An isoleucine on an exposed strand is the landmark of this site, on an HMG box domain-containing protein from Symbiodiniaceae. Our small binder pairs a strand alongside it and lays its helices against nearby aromatic and basic residues. Every structure and binding outcome here is computed, not measured, and may be mistaken.

The target: MANEQPRRPASAYFLWLTASREEIAKGLGTKKASEVSKKAGELWKAMSEGEKQEFEVQARSLKSEYDKRMSLFKAQGGVVTRKRPAEAKEDKPRRPAGGAYGCFLAAEREEIAKSLPEGHKMTDVGKAAGERWRSLTEEEKQPYEEEYQKKLAEYKEAKQSYEETRTIDLVELARPNKKAMAGA

The starting binder, our first baseline: GSLGRIRVTYRFELPDGRTATMILVVKYNKDDGSARALLKVNSKTVAEFLEENKDEIAEELGEVYEEYKDFPEEELEQGFEMVLEQIADLVNQ

Folding the sequences together gives this model.
Amino acid sequence: MANEQPRRPASAYFLWLTASREEIAKGLGTKKASEVSKKAGELWKAMSEGEKQEFEVQARSLKSEYDKRMSLFKAQGGVVTRKRPAEAKEDKPRRPAGGAYGCFLAAEREEIAKSLPEGHKMTDVGKAAGERWRSLTEEEKQPYEEEYQKKLAEYKEAKQSYEETRTIDLVELARPNKKAMAGA
Amino acid sequence: GSLGRIRVTYRFELPDGRTATMILVVKYNKDDGSARALLKVNSKTVAEFLEENKDEIAEELGEVYEEYKDFPEEELEQGFEMVLEQIADLVNQ
């Protein structure tokens, strides 16, 4: 639609990779993305200028169309915007403590404390909570077990993400150029 | 000079259902036209793709930088974001 922000098209390499991925995977006998992408990079670097030309022409055509659509979008009052996802947590995740009982205690601590005489100790709350927990039927415990399993699954996912965090140094996107240095 | 820093975050779902987050940090100098970048990601699989394709990714991001460095910063950031989106699409194919 003319009132929608246009999307930037893929580069020649990305167009080629998209078109070629399945064939590359078939030739390698693998579905592992890392093996396919490694081979793709090698193949692209080995391709002649003529072999790349189809994709470079396609990329230039798509870019020309994008530039025209972006100009029209702005001429009609469009303002370029972008998505801003919520920040990912970077702290080391902590394992949920106490199992299903811990979930029960967190949910019921205030009510249990209110049921005790004024001036009670925190140890009295823990003792009362333990007694109530042991008196619950399996059915009554089930919501807390489900909550604990959910927290544990979230912890395991967060731990994996934390341990898999990597930084890839792209080094230079653009080098100091002769024109800028000469102009200085 | 005219030093700048851009941080673009892109979150997407992997085929196994886990959420991956890429964070691009670009530091640039408008006086000499230089720019440097790194990508942080919380997935070993995505990191392997980034490492194996880092030269082509750097070239693409560099083209975005050169095209939009004199435009409003939001447009430059959007260009970077779209490259990250394309990377995510490729990872998920």

That isoleucine is the target's I168. Mutations always refer to the binder, and each design is compared with the baseline, the best so far.

We begin with E56F/L90P, and the modelled complex seems more loosely bound. The binder's L90 lies against the target's F14 and L17, its backbone hydrogen-bonded to R21. Proline keeps none of this, perhaps because it disturbs the helix. The pose shifts, and position 56 leaves the target's Y13 for K32.

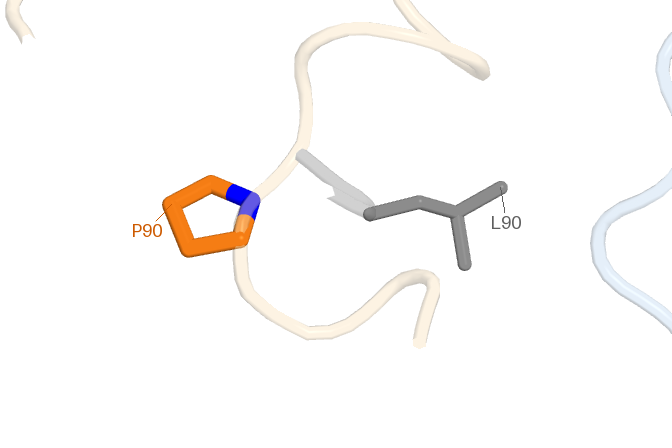
L90P, with the old binder laid onto the new pose and no target residue near enough to draw; throughout, old side chains are gray, new ones orange and target residues blue. Only one of the repeated predictions is pictured each time, with dashes for its possible hydrogen bonds; the text counts only contacts that most of the models share.

Against the target, the D32E/L61Y/E74F form is predicted to perform far worse than the baseline. No reliable pose emerges, so we can only reason from the old contacts. The binder's D32 and L61 touch the target's P176 and L173, while its E74 pairs with the target's R84, a salt bridge phenylalanine cannot make.

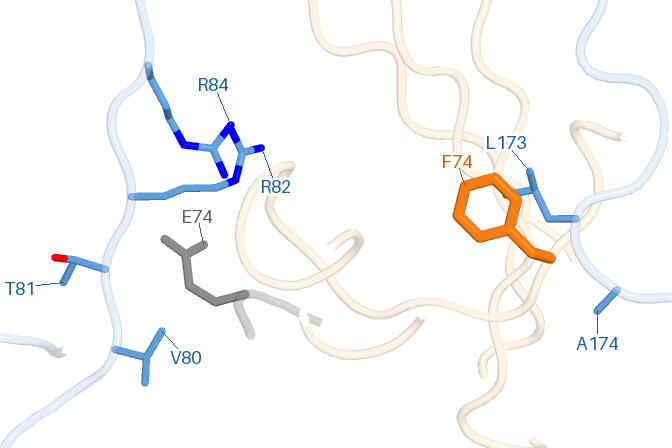
E74F laid onto the earlier pose, with the target's V80, T81, R82, R84, L173 and A174.

Predicted binding after V26A/L90F is weaker. Alanine no longer reaches the target's L173. Phenylalanine keeps the target's F14 and L17 and adds T18, but the backbone hydrogen bond to R21 goes. Either mutation could be responsible.

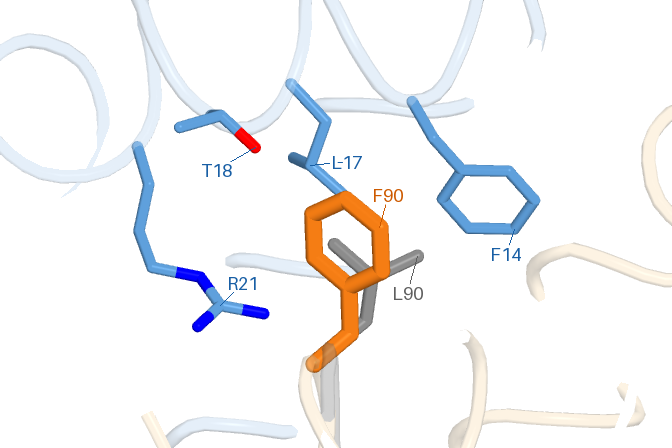
L90F, with the target's F14, L17, T18 and R21.

Now look at R7S/R18K. The predicted call is little change in binding. The arginines' salt bridges to the target's E90 and E164 both disappear, which suggests these exposed pairs add little, perhaps because water competes for the charges.

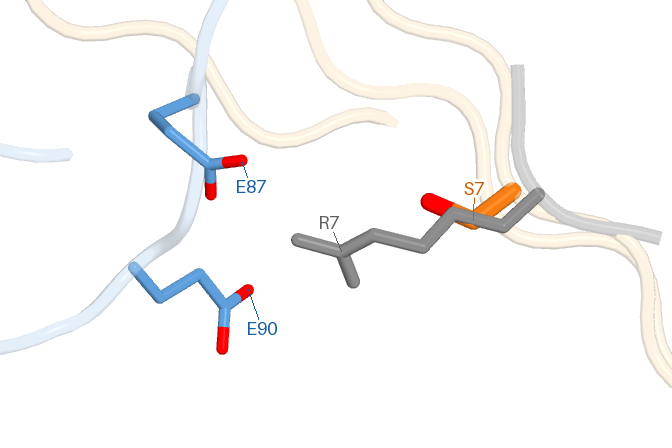
R7S, with the target's E87 and E90.

The binder bearing D32N/E81K/L90Y is expected to engage the target far less tightly than the baseline does. Its placement is uncertain. The original E81 rests on the target's R82 and hydrogen-bonds to the backbone of K83, so lysine may be repelled there, though we cannot separate that from the other mutations.

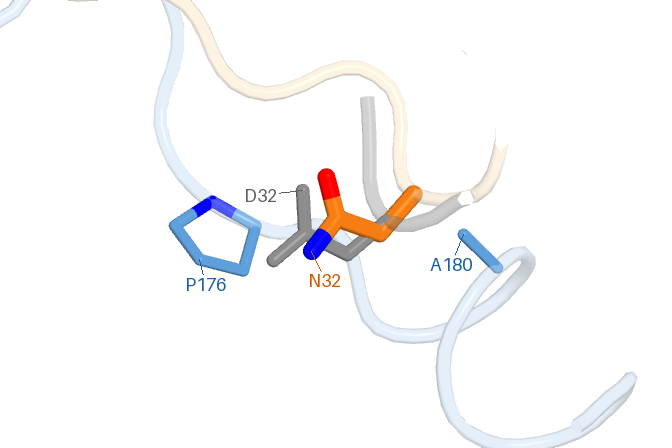
D32N laid onto the earlier pose, with the target's P176 and A180.

With L24A/V41P, the modelled complex seems far more loosely bound. Again there is no trustworthy pose. The binder's V41 pairs backbone to backbone with the target's R166, and proline, lacking an amide hydrogen, probably disrupts that pairing. The binder's L24 only grazes the target, but shrinking it might loosen the fold.

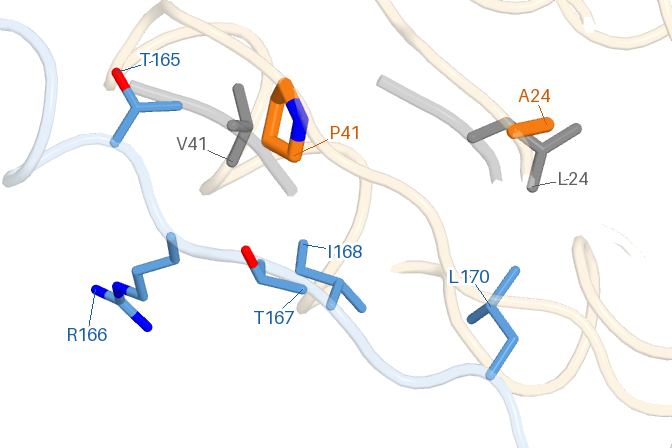
V41P and L24A, with the target's T165, R166, T167, I168 and L170.

The R7K/N42Y form performs worse than the baseline in the prediction. Lysine loses the bridge to the target's E90, and tyrosine touches the target's T165 instead of S161. The binder's K40 also lets go of E90. Since the design with serine at position 7 held up, the bulky tyrosine is the likelier culprit.

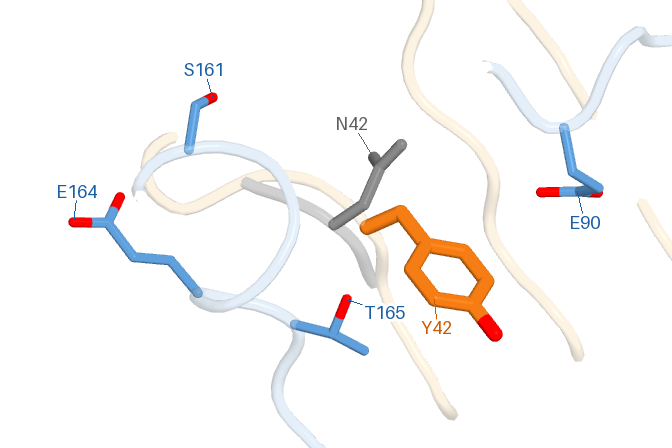
N42Y, with the target's E90, S161, E164 and T165.

Computed binding after L39I/S43N/F71H is stronger, and this becomes the baseline. Isoleucine keeps leucine's backbone pairing with the target's I168 and its packing on L170, and its branched side chain generally suits a strand. Positions 43 and 71 contribute hardly any contact, before or after. Elsewhere, the binder's R18 gains a hydrogen bond to the target's S161, and its K44 is no longer close to the like-charged R166. No mutation can be credited alone.

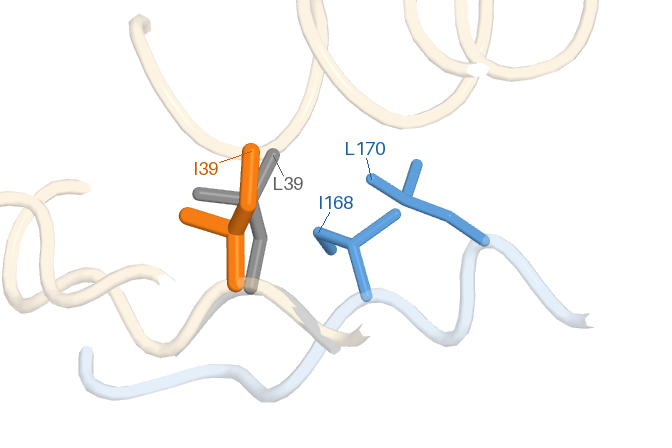
L39I, with the target's I168 and L170.

On that background we try V25F/L38R/E75D, and the predicted call is essentially no effect. Position 25 stays out of contact. Arginine still touches the target's T167 and adds a salt bridge to E87, while aspartate finds the target's S11 and F14. But the pose shifts and the binder's first strand loses contacts, so gains and losses may cancel.

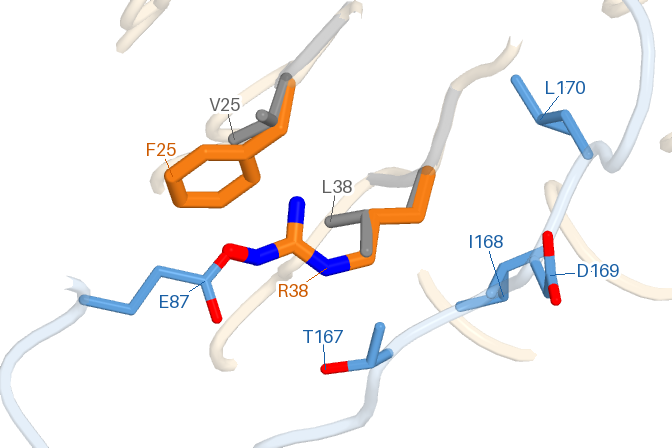
L38R and V25F, with the old binder laid onto the new pose, and the target's E87, T167, I168, D169 and L170.

The binder bearing R18K/Q78E/M82E is predicted to hold the target about as tightly as the baseline does. Lysine gives up the target's Q160, S161 and E164. The glutamates keep the earlier packing and add hydrogen bonds to the target's Q5 and the backbone of R8, for no net gain.

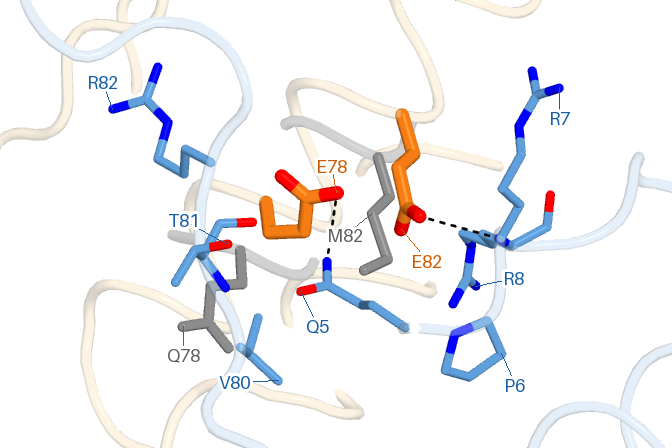
Q78E and M82E, with the target's Q5, P6, R7, R8, V80, T81 and R82.

With N43H/L50F, the modelled complex seems about as tightly bound. Histidine, like asparagine, just brushes the target's E164. Phenylalanine takes over leucine's place on the target's I168, apparently a spot that accepts either hydrophobic shape.

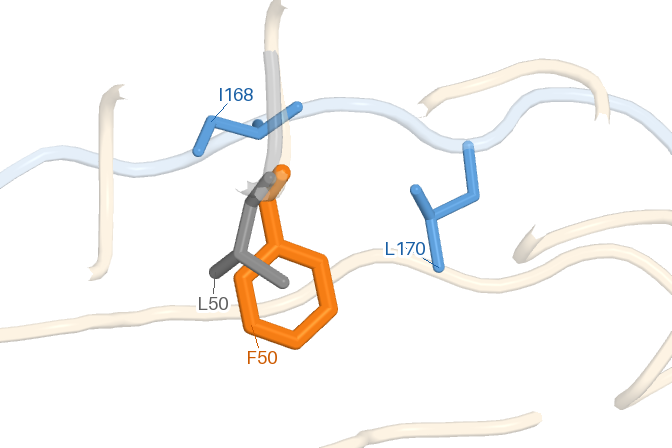
L50F, with the target's I168 and L170.

Against the target, the A37G/Q78R form is predicted to outperform the baseline, and we carry it forward. Glycine gives up alanine's packing on the target's L170 and L173 but preserves the backbone pairing with L170 and V171. Arginine lies on the target's V80 and R82, as glutamine did. Nearby, the binder's E75 regains the target's V80, and its E77 bridges to R84. The helix may sit better, but the mutated residues' own contacts don't explain the gain.

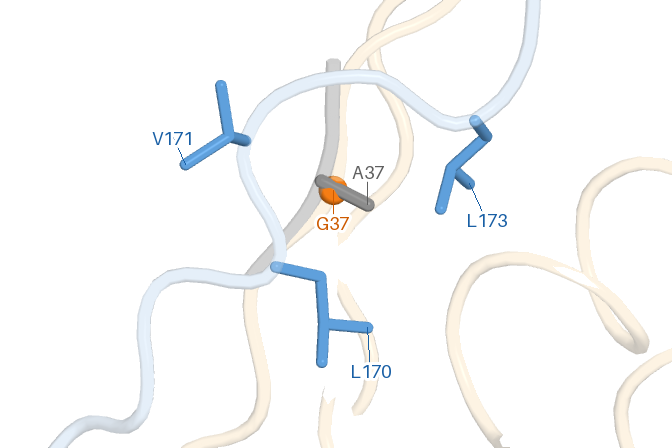
A37G, with the target's L170, V171 and L173.

Predicted binding after N29D/D32E/K40V is far weaker. Position 29 has no lasting contact either way. Glutamate at 32 still touches the target's P176 but loses the backbone bond to N177, and valine cannot keep lysine's bridge to the target's E90. The binder's E74 and E77 also release the target's R84, so the damage seems to spread.

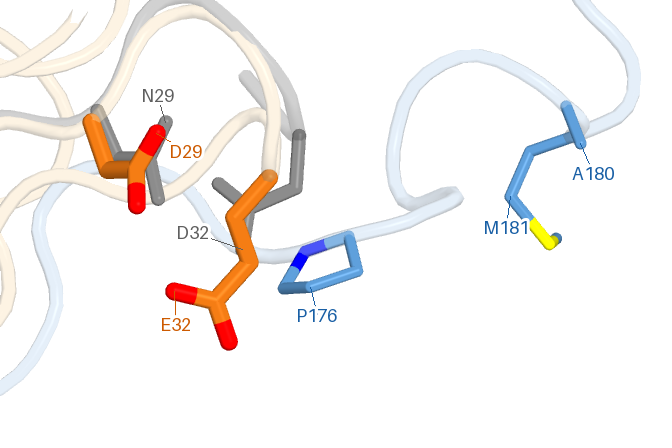
D32E and N29D, with the target's P176, A180 and M181.

Consider F49L/E81D, where the predicted call is sharply reduced binding. Both mutations look conservative, yet both shorten a side chain. Leucine falls short of the target's L17. Aspartate loses the target's R82 and the hydrogen bond to the K83 backbone. Reach probably matters at one or both positions.

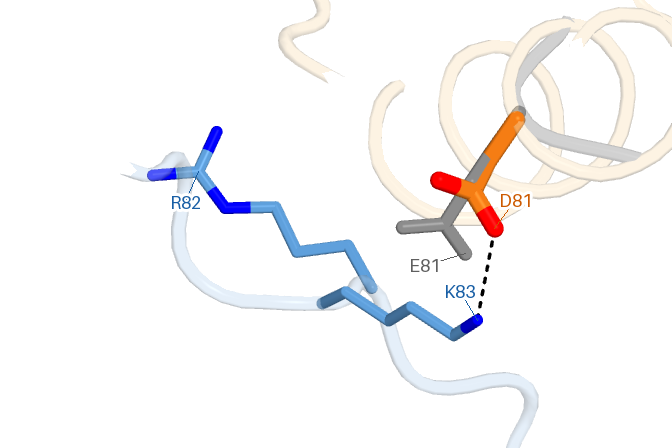
E81D, with the target's R82 and K83.

The binder bearing N42Q/V64D/M82Q is expected to grip the target far less tightly than the baseline does. No dependable pose is found. The original N42 touches the target's S161, while V64 and M82 both lie on the target's R8. Position 82 accepted glutamate earlier, so suspicion falls more on the other mutations, especially a helix-unfriendly aspartate replacing a hydrophobic valine.

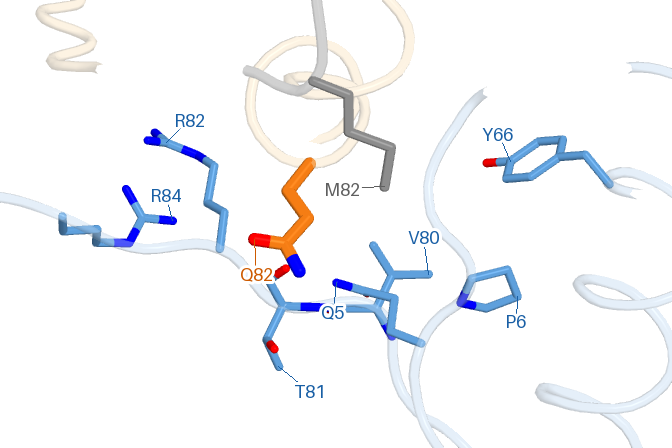
M82Q laid onto the earlier pose, with the target's Q5, P6, Y66, V80, T81, R82 and R84.

The best design overall is therefore L39I/S43N/F71H plus A37G/Q78R. It has a confidently modelled interface and is predicted to bind far better than the start.

Its sequence: GSLGRIRVTYRFELPDGRTATMILVVKYNKDDGSARGLIKVNNKTVAEFLEENKDEIAEELGEVYEEYKDHPEEELERGFEMVLEQIADLVNQ

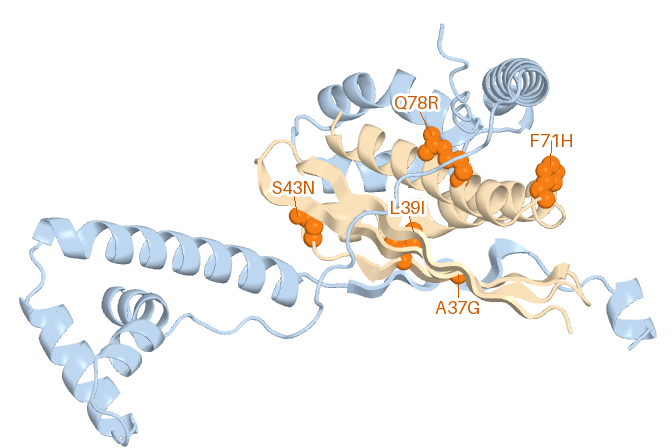
The whole final complex, target pale blue and binder pale orange, with side chains that differ from the start as orange spheres.

So what does this target want? The predictions favor an unbroken binder strand, positions 35 to 41, paired with the target's R166 to A174. The backbone seems to do much of the work, with glycine acceptable at 37 and branched residues at 39 and 41. They favor hydrophobic cover beside it: leucine or phenylalanine at binder position 50 for the target's I168, and V26 and L61 for the target's L173.

On the helices, they favor the binder's F49 against the target's L17, its L90 against F14, and full-length glutamates at 74, 77 and 81 facing the target's basic R82 to R84 loop. In the binder's loops, they favor keeping D32 and N42. The arginines at binder positions 7 and 18 look more negotiable, and extra polar contacts need not bring a gain.

The predictions argue against proline in the pairing strand or the last helix, against shortening side chains that reach the target, and against placing lysine at 81 beside that basic loop. Because the mutations always come in groups, each of these preferences remains an inference.